# Shaping a nanobody against a SpoIIAA-like protein

The target was a SpoIIAA-like protein from Geobacteraceae, possibly a single domain of a longer chain. The site examined was a largely helical surface bordered by loops and strands.

Target sequence: MAVVTIQIQNDIMIVNVVGRLSFDEITDTIKHRYDMVTCHVLWDFSRGNVGDITTEQFKQILALAKEYRPFCEGAKTAYVSTIDSNFGMTRMFSTMAEIAGLPYPYKAFRSFDEAVDWLRE

Starting nanobody: EVQLVESGGGLVQPGGSLRLSCAASGFTISSNDMSWVRQAPGKGLEWIGEIYAGGSIYYNPSLKSLVTISRDNSKNTLYLQMNSLRAEDTATYYCTAYIDDSKNSGAEKPYWGQGTTVTVSS

The predicted pose of the binder on its target:
Amino acid sequence: MAVVTIQIQNDIMIVNVVGRLSFDEITDTIKHRYDMVTCHVLWDFSRGNVGDITTEQFKQILALAKEYRPFCEGAKTAYVSTIDSNFGMTRMFSTMAEIAGLPYPYKAFRSFDEAVDWLRE
Amino acid sequence: EVQLVESGGGLVQPGGSLRLSCAASGFTISSNDMSWVRQAPGKGLEWIGEIYAGGSIYYNPSLKSLVTISRDNSKNTLYLQMNSLRAEDTATYYCTAYIDDSKNSGAEKPYWGQGTTVTVSS
């Protein structure tokens, strides 16, 4: 179980995660919080991690994000994780999103500042 | 030109072991993060694990007890050792490489091999 808090900084919605984030918590966040998205999304796992998410569950997450996310031209999604195993998983999720042809880029970072810089490029 | 060529797949009985190879050319594997990924028939991609340039290795927790990633830098080759194989491990296995070309500001896109097929069947 995780604690999820939302922070909005201009055109970026930051999803702060503390603890182990489950599939149900991810889908709940998208369904109930993505109406607050102005453009970019940053998932910050600096104090948390992503639980065991199957490939099929991730496909469902991507479909849900596509459905609930307001349109913004040039929108991007960044993941921040300082733990190597968590970073590897989020990097793989980014790769799967690109292969699936989603309308906006996903990228994994080890640094919050680098993620923000990339989002504002 | 970057190329990744997987080999070592084939038919194996349940409980068996298999070692897959990923021969890399066009870049140095010890300078780049690399991963193993698999796709079972009719299913999506599943991450197996990643070896970082610095040598740290991390695994999908669901597969951690079954697989070992290693590399031989002198042969520029990545390996995946799989043990105690089960029918559900039947899949095409791919290696990937994350090579920073820094010219693209979009999403990170790895290079992919063509895959090698493992069939676990009694």

Every structure and binding outcome described here came from computation, with no experimental measurement. Residues are numbered sequentially along each chain, not by an antibody scheme. Each step made replacements in the template, the best nanobody so far, beginning with a design that could not be placed reliably on the target.

## Y98T

The first step exchanged Y98 in CDR3, which had no assignable contacts, for threonine. The replacement was predicted to weaken binding and was dropped. With neither design reliably placed, no contact explained the difference.

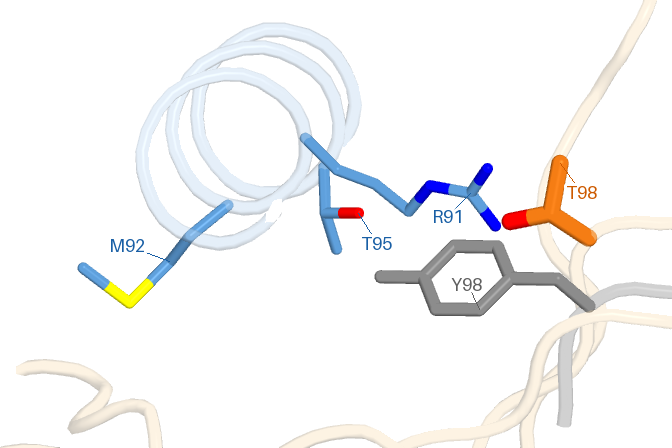
Y98T near target R91, M92 and T95, with the old side chain gray, the new one orange and target residues blue. Only one of the repeated predictions is pictured each time, with dashes for its possible hydrogen bonds; some don't hold up in repeat predictions, and the text doesn't count them.

## D33Q and Y52L

D33 in CDR1 and Y52 in CDR2, also without known partners, became glutamine and leucine. This variant was expected to be a weaker binder and was set aside. A charge and an aromatic ring had been removed, but the pose remained uncertain and neither loss could be blamed.

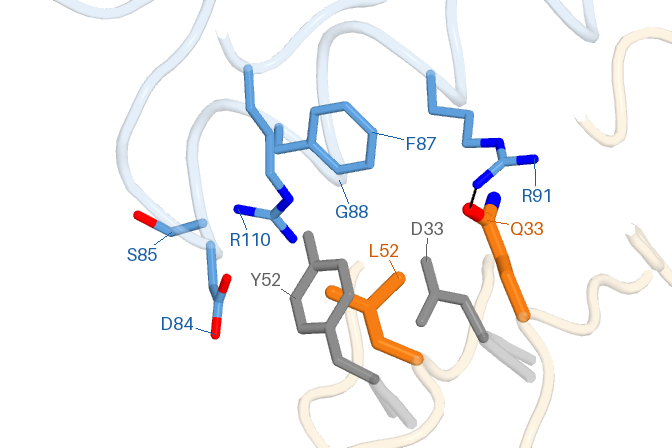
Y52L and D33Q beside target D84, F87, G88 and R91.

## Y52F and G54S

In CDR2 of the still unplaced template, Y52 lost its hydroxyl and G54 became serine. The pair was predicted to strengthen binding and entered the template. A defined pose emerged, with F52 against target D84 and G88 and S54 grazing target D84. Glycine leaves a helix surface exposed, which may have suited a nonpolar ring, although the two replacements were not separated.

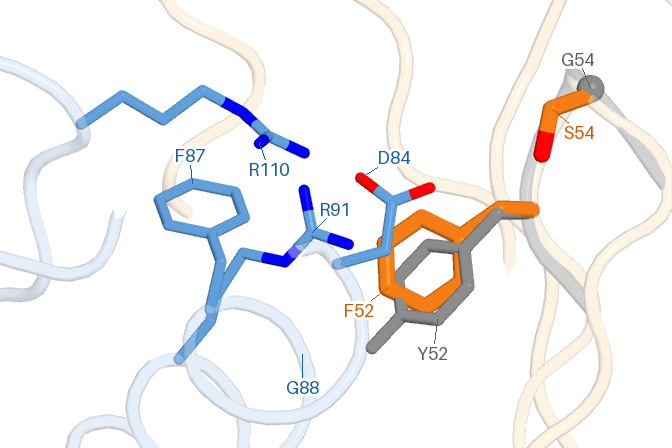
Y52F and G54S near target D84, F87 and G88, with the old binder laid onto the new pose.

## S105T and P110I

Two CDR3 residues changed: S105, which had no stable partner, and P110, which rested on target T95. Together the replacements were predicted to be severely damaging, and the template stood. The variant had no dependable pose. Proline may have helped to shape the loop in this template, but the contacts did not establish a cause.

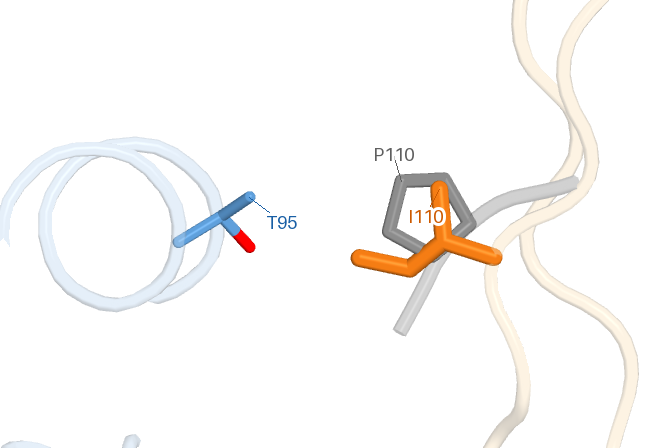
P110I beside target T95, with the variant laid onto the earlier pose.

## S35W, E50N, S56R and Y98D

This step replaced S35 and S56, which brushed target M92 and D84 respectively, along with E50 and Y98, which met target R91 through a salt bridge and through packing. Binding was predicted to weaken greatly, and nothing was kept. The nanobody could no longer be placed. Crowding by tryptophan and the removal of two partners of the arginine were both plausible causes.

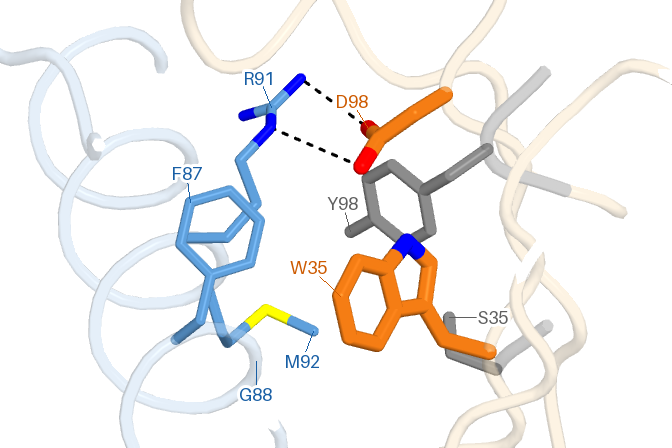
Y98D and S35W near target F87, G88, R91 and M92.

## E50A, Y58A, Y98L and P110A

Alanine replaced E50, paired with target R91; Y58, lying on target D84 and S85; and P110, against target T95. Leucine replaced Y98, another neighbour of target R91. The result was expected to be a much weaker binder and was discarded. No reliable pose remained, perhaps because shrinking four contacting side chains removed too much surface at once.

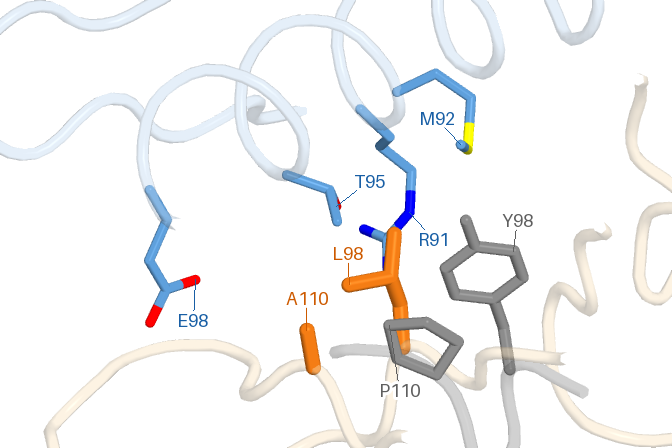
Y98L and P110A with target R91, M92, T95 and E98.

## G106S

G106 in CDR3, which made no lasting contact, became serine. The replacement was predicted to be tolerated without clear benefit, so glycine stayed. S106 only skimmed target K107, suggesting room for a small side chain but little for it to do.

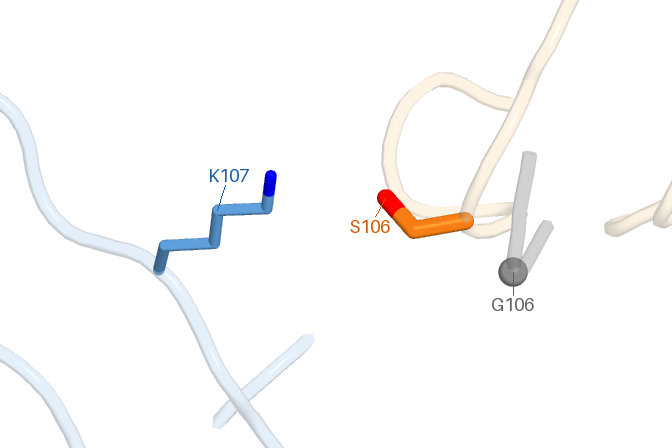
G106S next to target K107.

## Y98I and K109H

Isoleucine took the place of Y98, which lay against target R91, and histidine that of K109, which formed a salt bridge with target E98. The pair was predicted to diminish binding sharply and was not retained. The pose became uncertain. A branched side chain may have substituted poorly for a flat ring beside arginine, though the shorter, mostly neutral histidine could also have contributed.

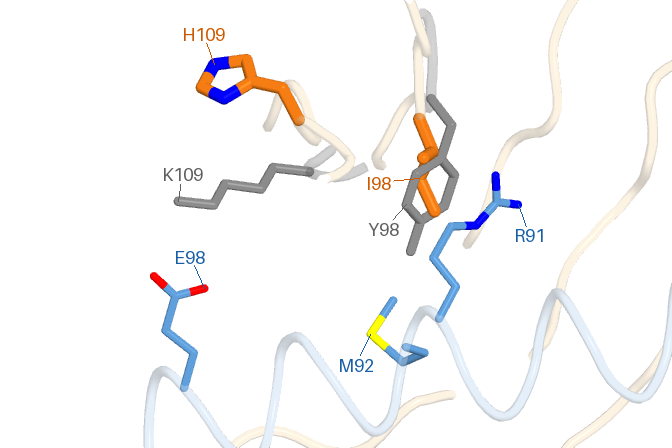
Y98I and K109H near target R91, M92 and E98, with the variant laid onto the earlier pose.

## F52V and S54R

F52, which covered target D84 and G88, became valine, while S54, at the edge of target D84, became arginine. A far weaker binder was predicted, leaving the template unchanged. Despite the new positive charge near an aspartate, no credible pose was found. Valine may have been too short to replace the ring, or arginine too large to fit.

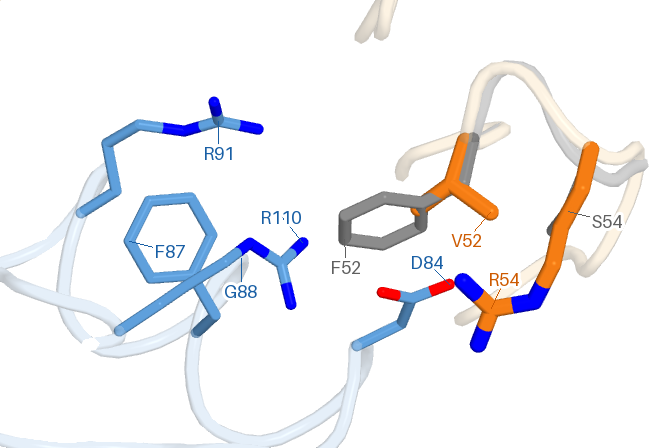
F52V and S54R near target D84, F87 and G88, with the variant laid onto the earlier pose.

## D100G, G106A, A107G and P110K

Of these four CDR3 residues, D100 and G106 lacked stable partners, A107 grazed target R91, and P110 sat on target T95. Their replacement was predicted to be damaging and was not adopted.

In a shifted pose, K110 hydrogen-bonded to target T95 and the A106 backbone to target K107, while E108 gained a salt bridge with target R91. However, F52 traded target G88 for F87, and framework residues N60 and P61 lost target T55 and I53 respectively. The new polar contacts apparently did not repay the cost of rearrangement.

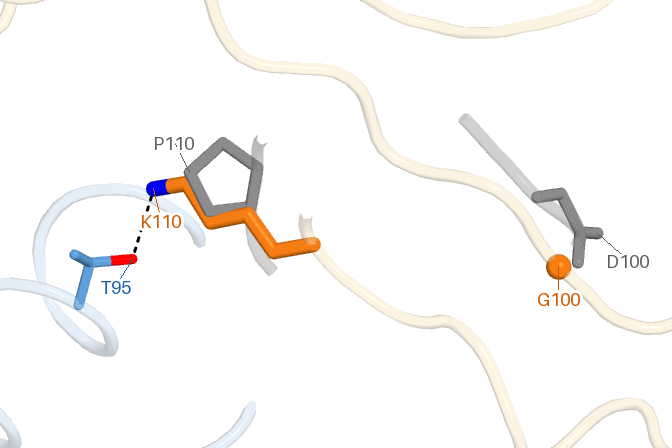
P110K and D100G, shown with target T95.

## Y58I, K103G, S105T and A107G

Y58 in CDR2, resting on target D84 and S85, was replaced together with three CDR3 residues, of which only A107 made even light contact, with target R91. The combination was predicted to be advantageous and became the template. I58 lay against target S85 and G88, T105 brushed target K107, and neither glycine had a steady partner. A compact hydrophobe may have fitted the helix better, or the glycines may have eased the loop; no replacement was isolated.

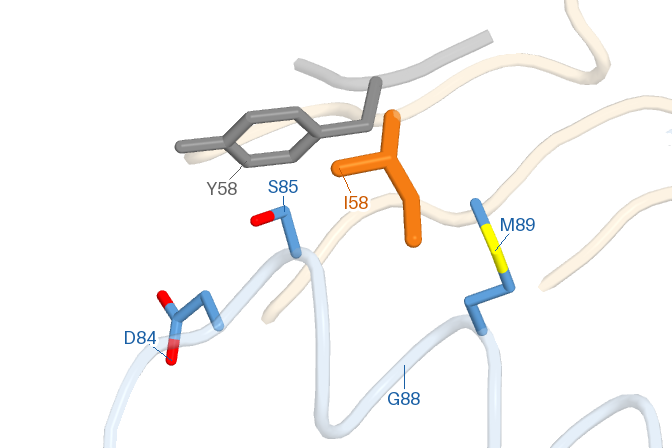
Y58I beside target D84, S85, G88 and M89.

## D33Q, F52Y, Y98R and K109E

All four replaced residues touched the target: D33 and K109 formed salt bridges with its R91 and E98, F52 covered its D84 and G88, and Y98 leaned on its R91 while hydrogen-bonding to its T95. The set was predicted to weaken binding severely and was rejected. The defined pose disappeared. Charge repulsion was a plausible contributor, since arginine would have approached target R91, and glutamate target E98.

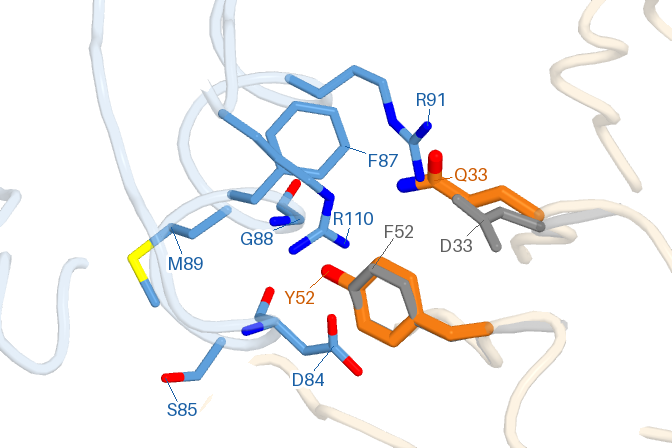
F52Y and D33Q near target D84, G88 and R91, with the variant laid onto the earlier pose.

## F52P and I58Q

F52 and I58, which shared target G88 and touched target D84 and S85 respectively, became proline and glutamine. Predicted binding fell steeply, so both original residues stayed. The variant could not be positioned reliably, possibly because CDR2 had lost much of its nonpolar surface or because proline had distorted its backbone.

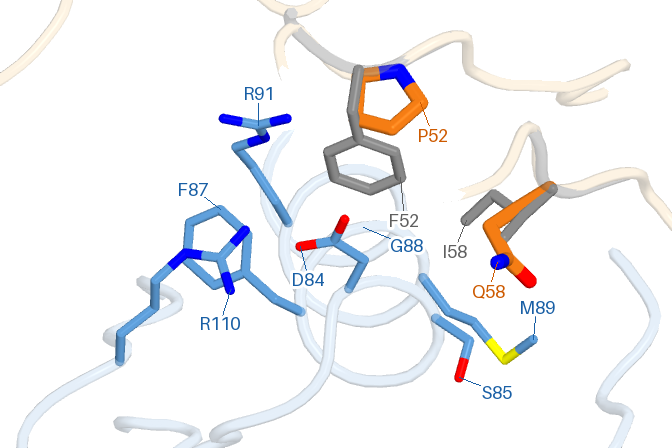
I58Q and F52P near target D84, S85 and G88, with the variant laid onto the earlier pose.

## P110I

P110, still against target T95, was now changed to isoleucine alone. The effect on binding was predicted to be about neutral, and the template kept proline. I110 made only glancing contact with target T95, and K109 lost its salt bridge with target E98, suggesting that this bridge was dispensable. Because T105 was already present, the earlier penalty for S105T with P110I appeared to depend on the surrounding sequence.

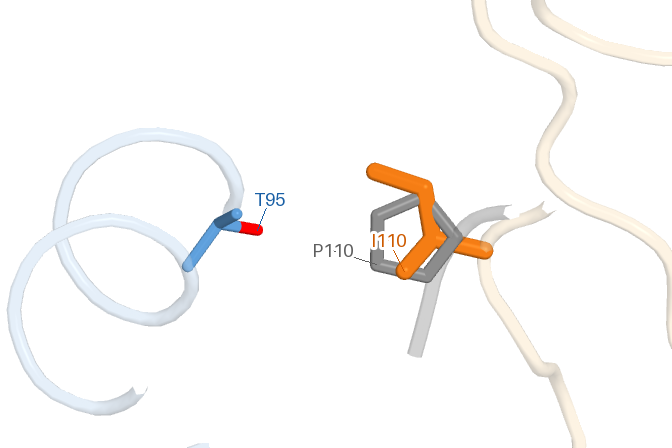
P110I next to target T95.

## E50P

Proline replaced E50 in CDR2, a salt-bridge partner of target R91. This replacement was predicted to boost binding and was carried forward. The pose shifted, setting P50 against target G88 and M92. S35 gained packing with target M92 and F52 with target F87, while E46 hydrogen-bonded to target T55. D33 lost its packing with target R91 but kept the salt bridge, and K109 lost its bridge to target E98.

A compact nonpolar ring probably suited the glycine and methionine surface better than a carboxylate did. Asparagine and alanine had been tried here only alongside other replacements, so those steps had not shown that the charge was needed.

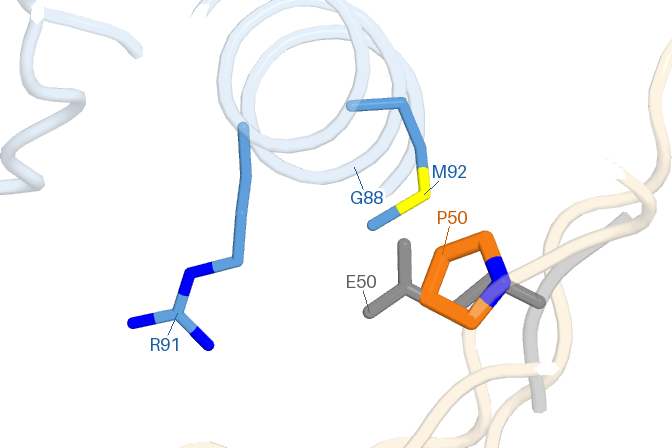
E50P with target G88, R91 and M92.

## E108Y and K109N

E108 became tyrosine, and K109, now only grazing target E98, became asparagine. E108 had packed along target R91, S94 and T95, formed a salt bridge with that arginine, and hydrogen-bonded to the backbone of target A108; its own backbone paired with that of target Y106. The variant was expected to be a far weaker binder and was abandoned. It had no trustworthy pose. Loss of the glutamate network seemed the likelier cause, although it was not tested alone.

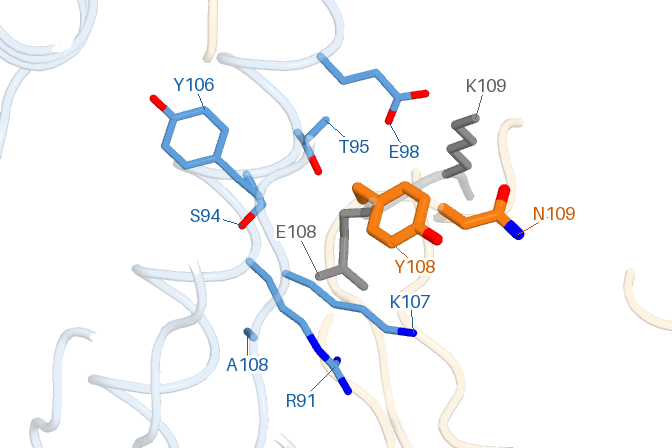
E108Y and K109N near target R91, S94, T95, E98, Y106 and A108.

## I58D, Y98K, G107R and E108L

This step replaced I58, on target D84 and S85; Y98, on target R91, M92 and T95; G107, lightly touching target E98, P105, Y106, K107 and W118; and E108, with its network around target R91. The replacements were predicted to be highly damaging, and none was kept. Placement again became unreliable. Aspartate near target D84 and lysine near target R91 may have been repelled, while leucine could not reproduce the polar bonds of the glutamate side chain.

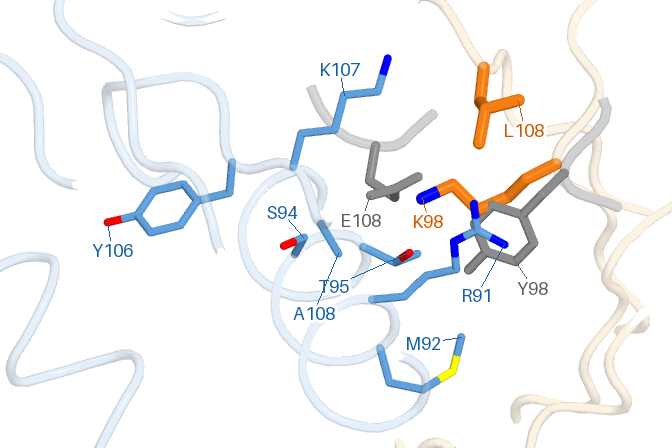
E108L and Y98K near target R91, M92, T95 and Y106, with the variant laid onto the earlier pose.

## The resulting design and the target's preferences

The best design was the template produced by E50P, which also carried Y52F, G54S, Y58I, K103G, S105T and A107G. It was expected to be a much stronger binder than the starting nanobody, and its interface was modelled with confidence.

Final sequence: EVQLVESGGGLVQPGGSLRLSCAASGFTISSNDMSWVRQAPGKGLEWIGPIFASGSIIYNPSLKSLVTISRDNSKNTLYLQMNSLRAEDTATYYCTAYIDDSGNTGGEKPYWGQGTTVTVSS

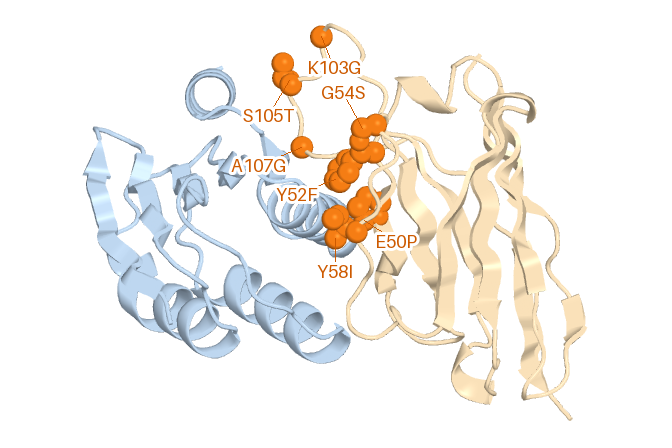
The whole final complex, with the target pale blue, the binder pale orange and side chains that differ from the start as orange spheres.

The predictions favored nonpolar CDR2 side chains along the target helix from D84 to M92: proline at binder position 50, phenylalanine at 52 and isoleucine at 58. Only the proline's benefit was isolated. Around target R91, they favored keeping the binder's acidic D33 and E108 and its aromatic Y98, which also hydrogen-bonded to target T95.

The framework, never varied, supplied further modelled contacts. Its hydrophobic V37, L45, W47 and W112 covered target F58, M89, M92, M96 and I99, while its polar E46, N60 and S62 hydrogen-bonded to target T55. In CDR3, the small T105 and G106 made backbone hydrogen bonds to target W118.

The predictions disfavored combinations that removed the ring at binder position 52 or 98, replaced E108, or brought like charges near target D84, R91 or E98. They did not reward every salt bridge, however: the best design gave up two while gaining nonpolar packing against the helix.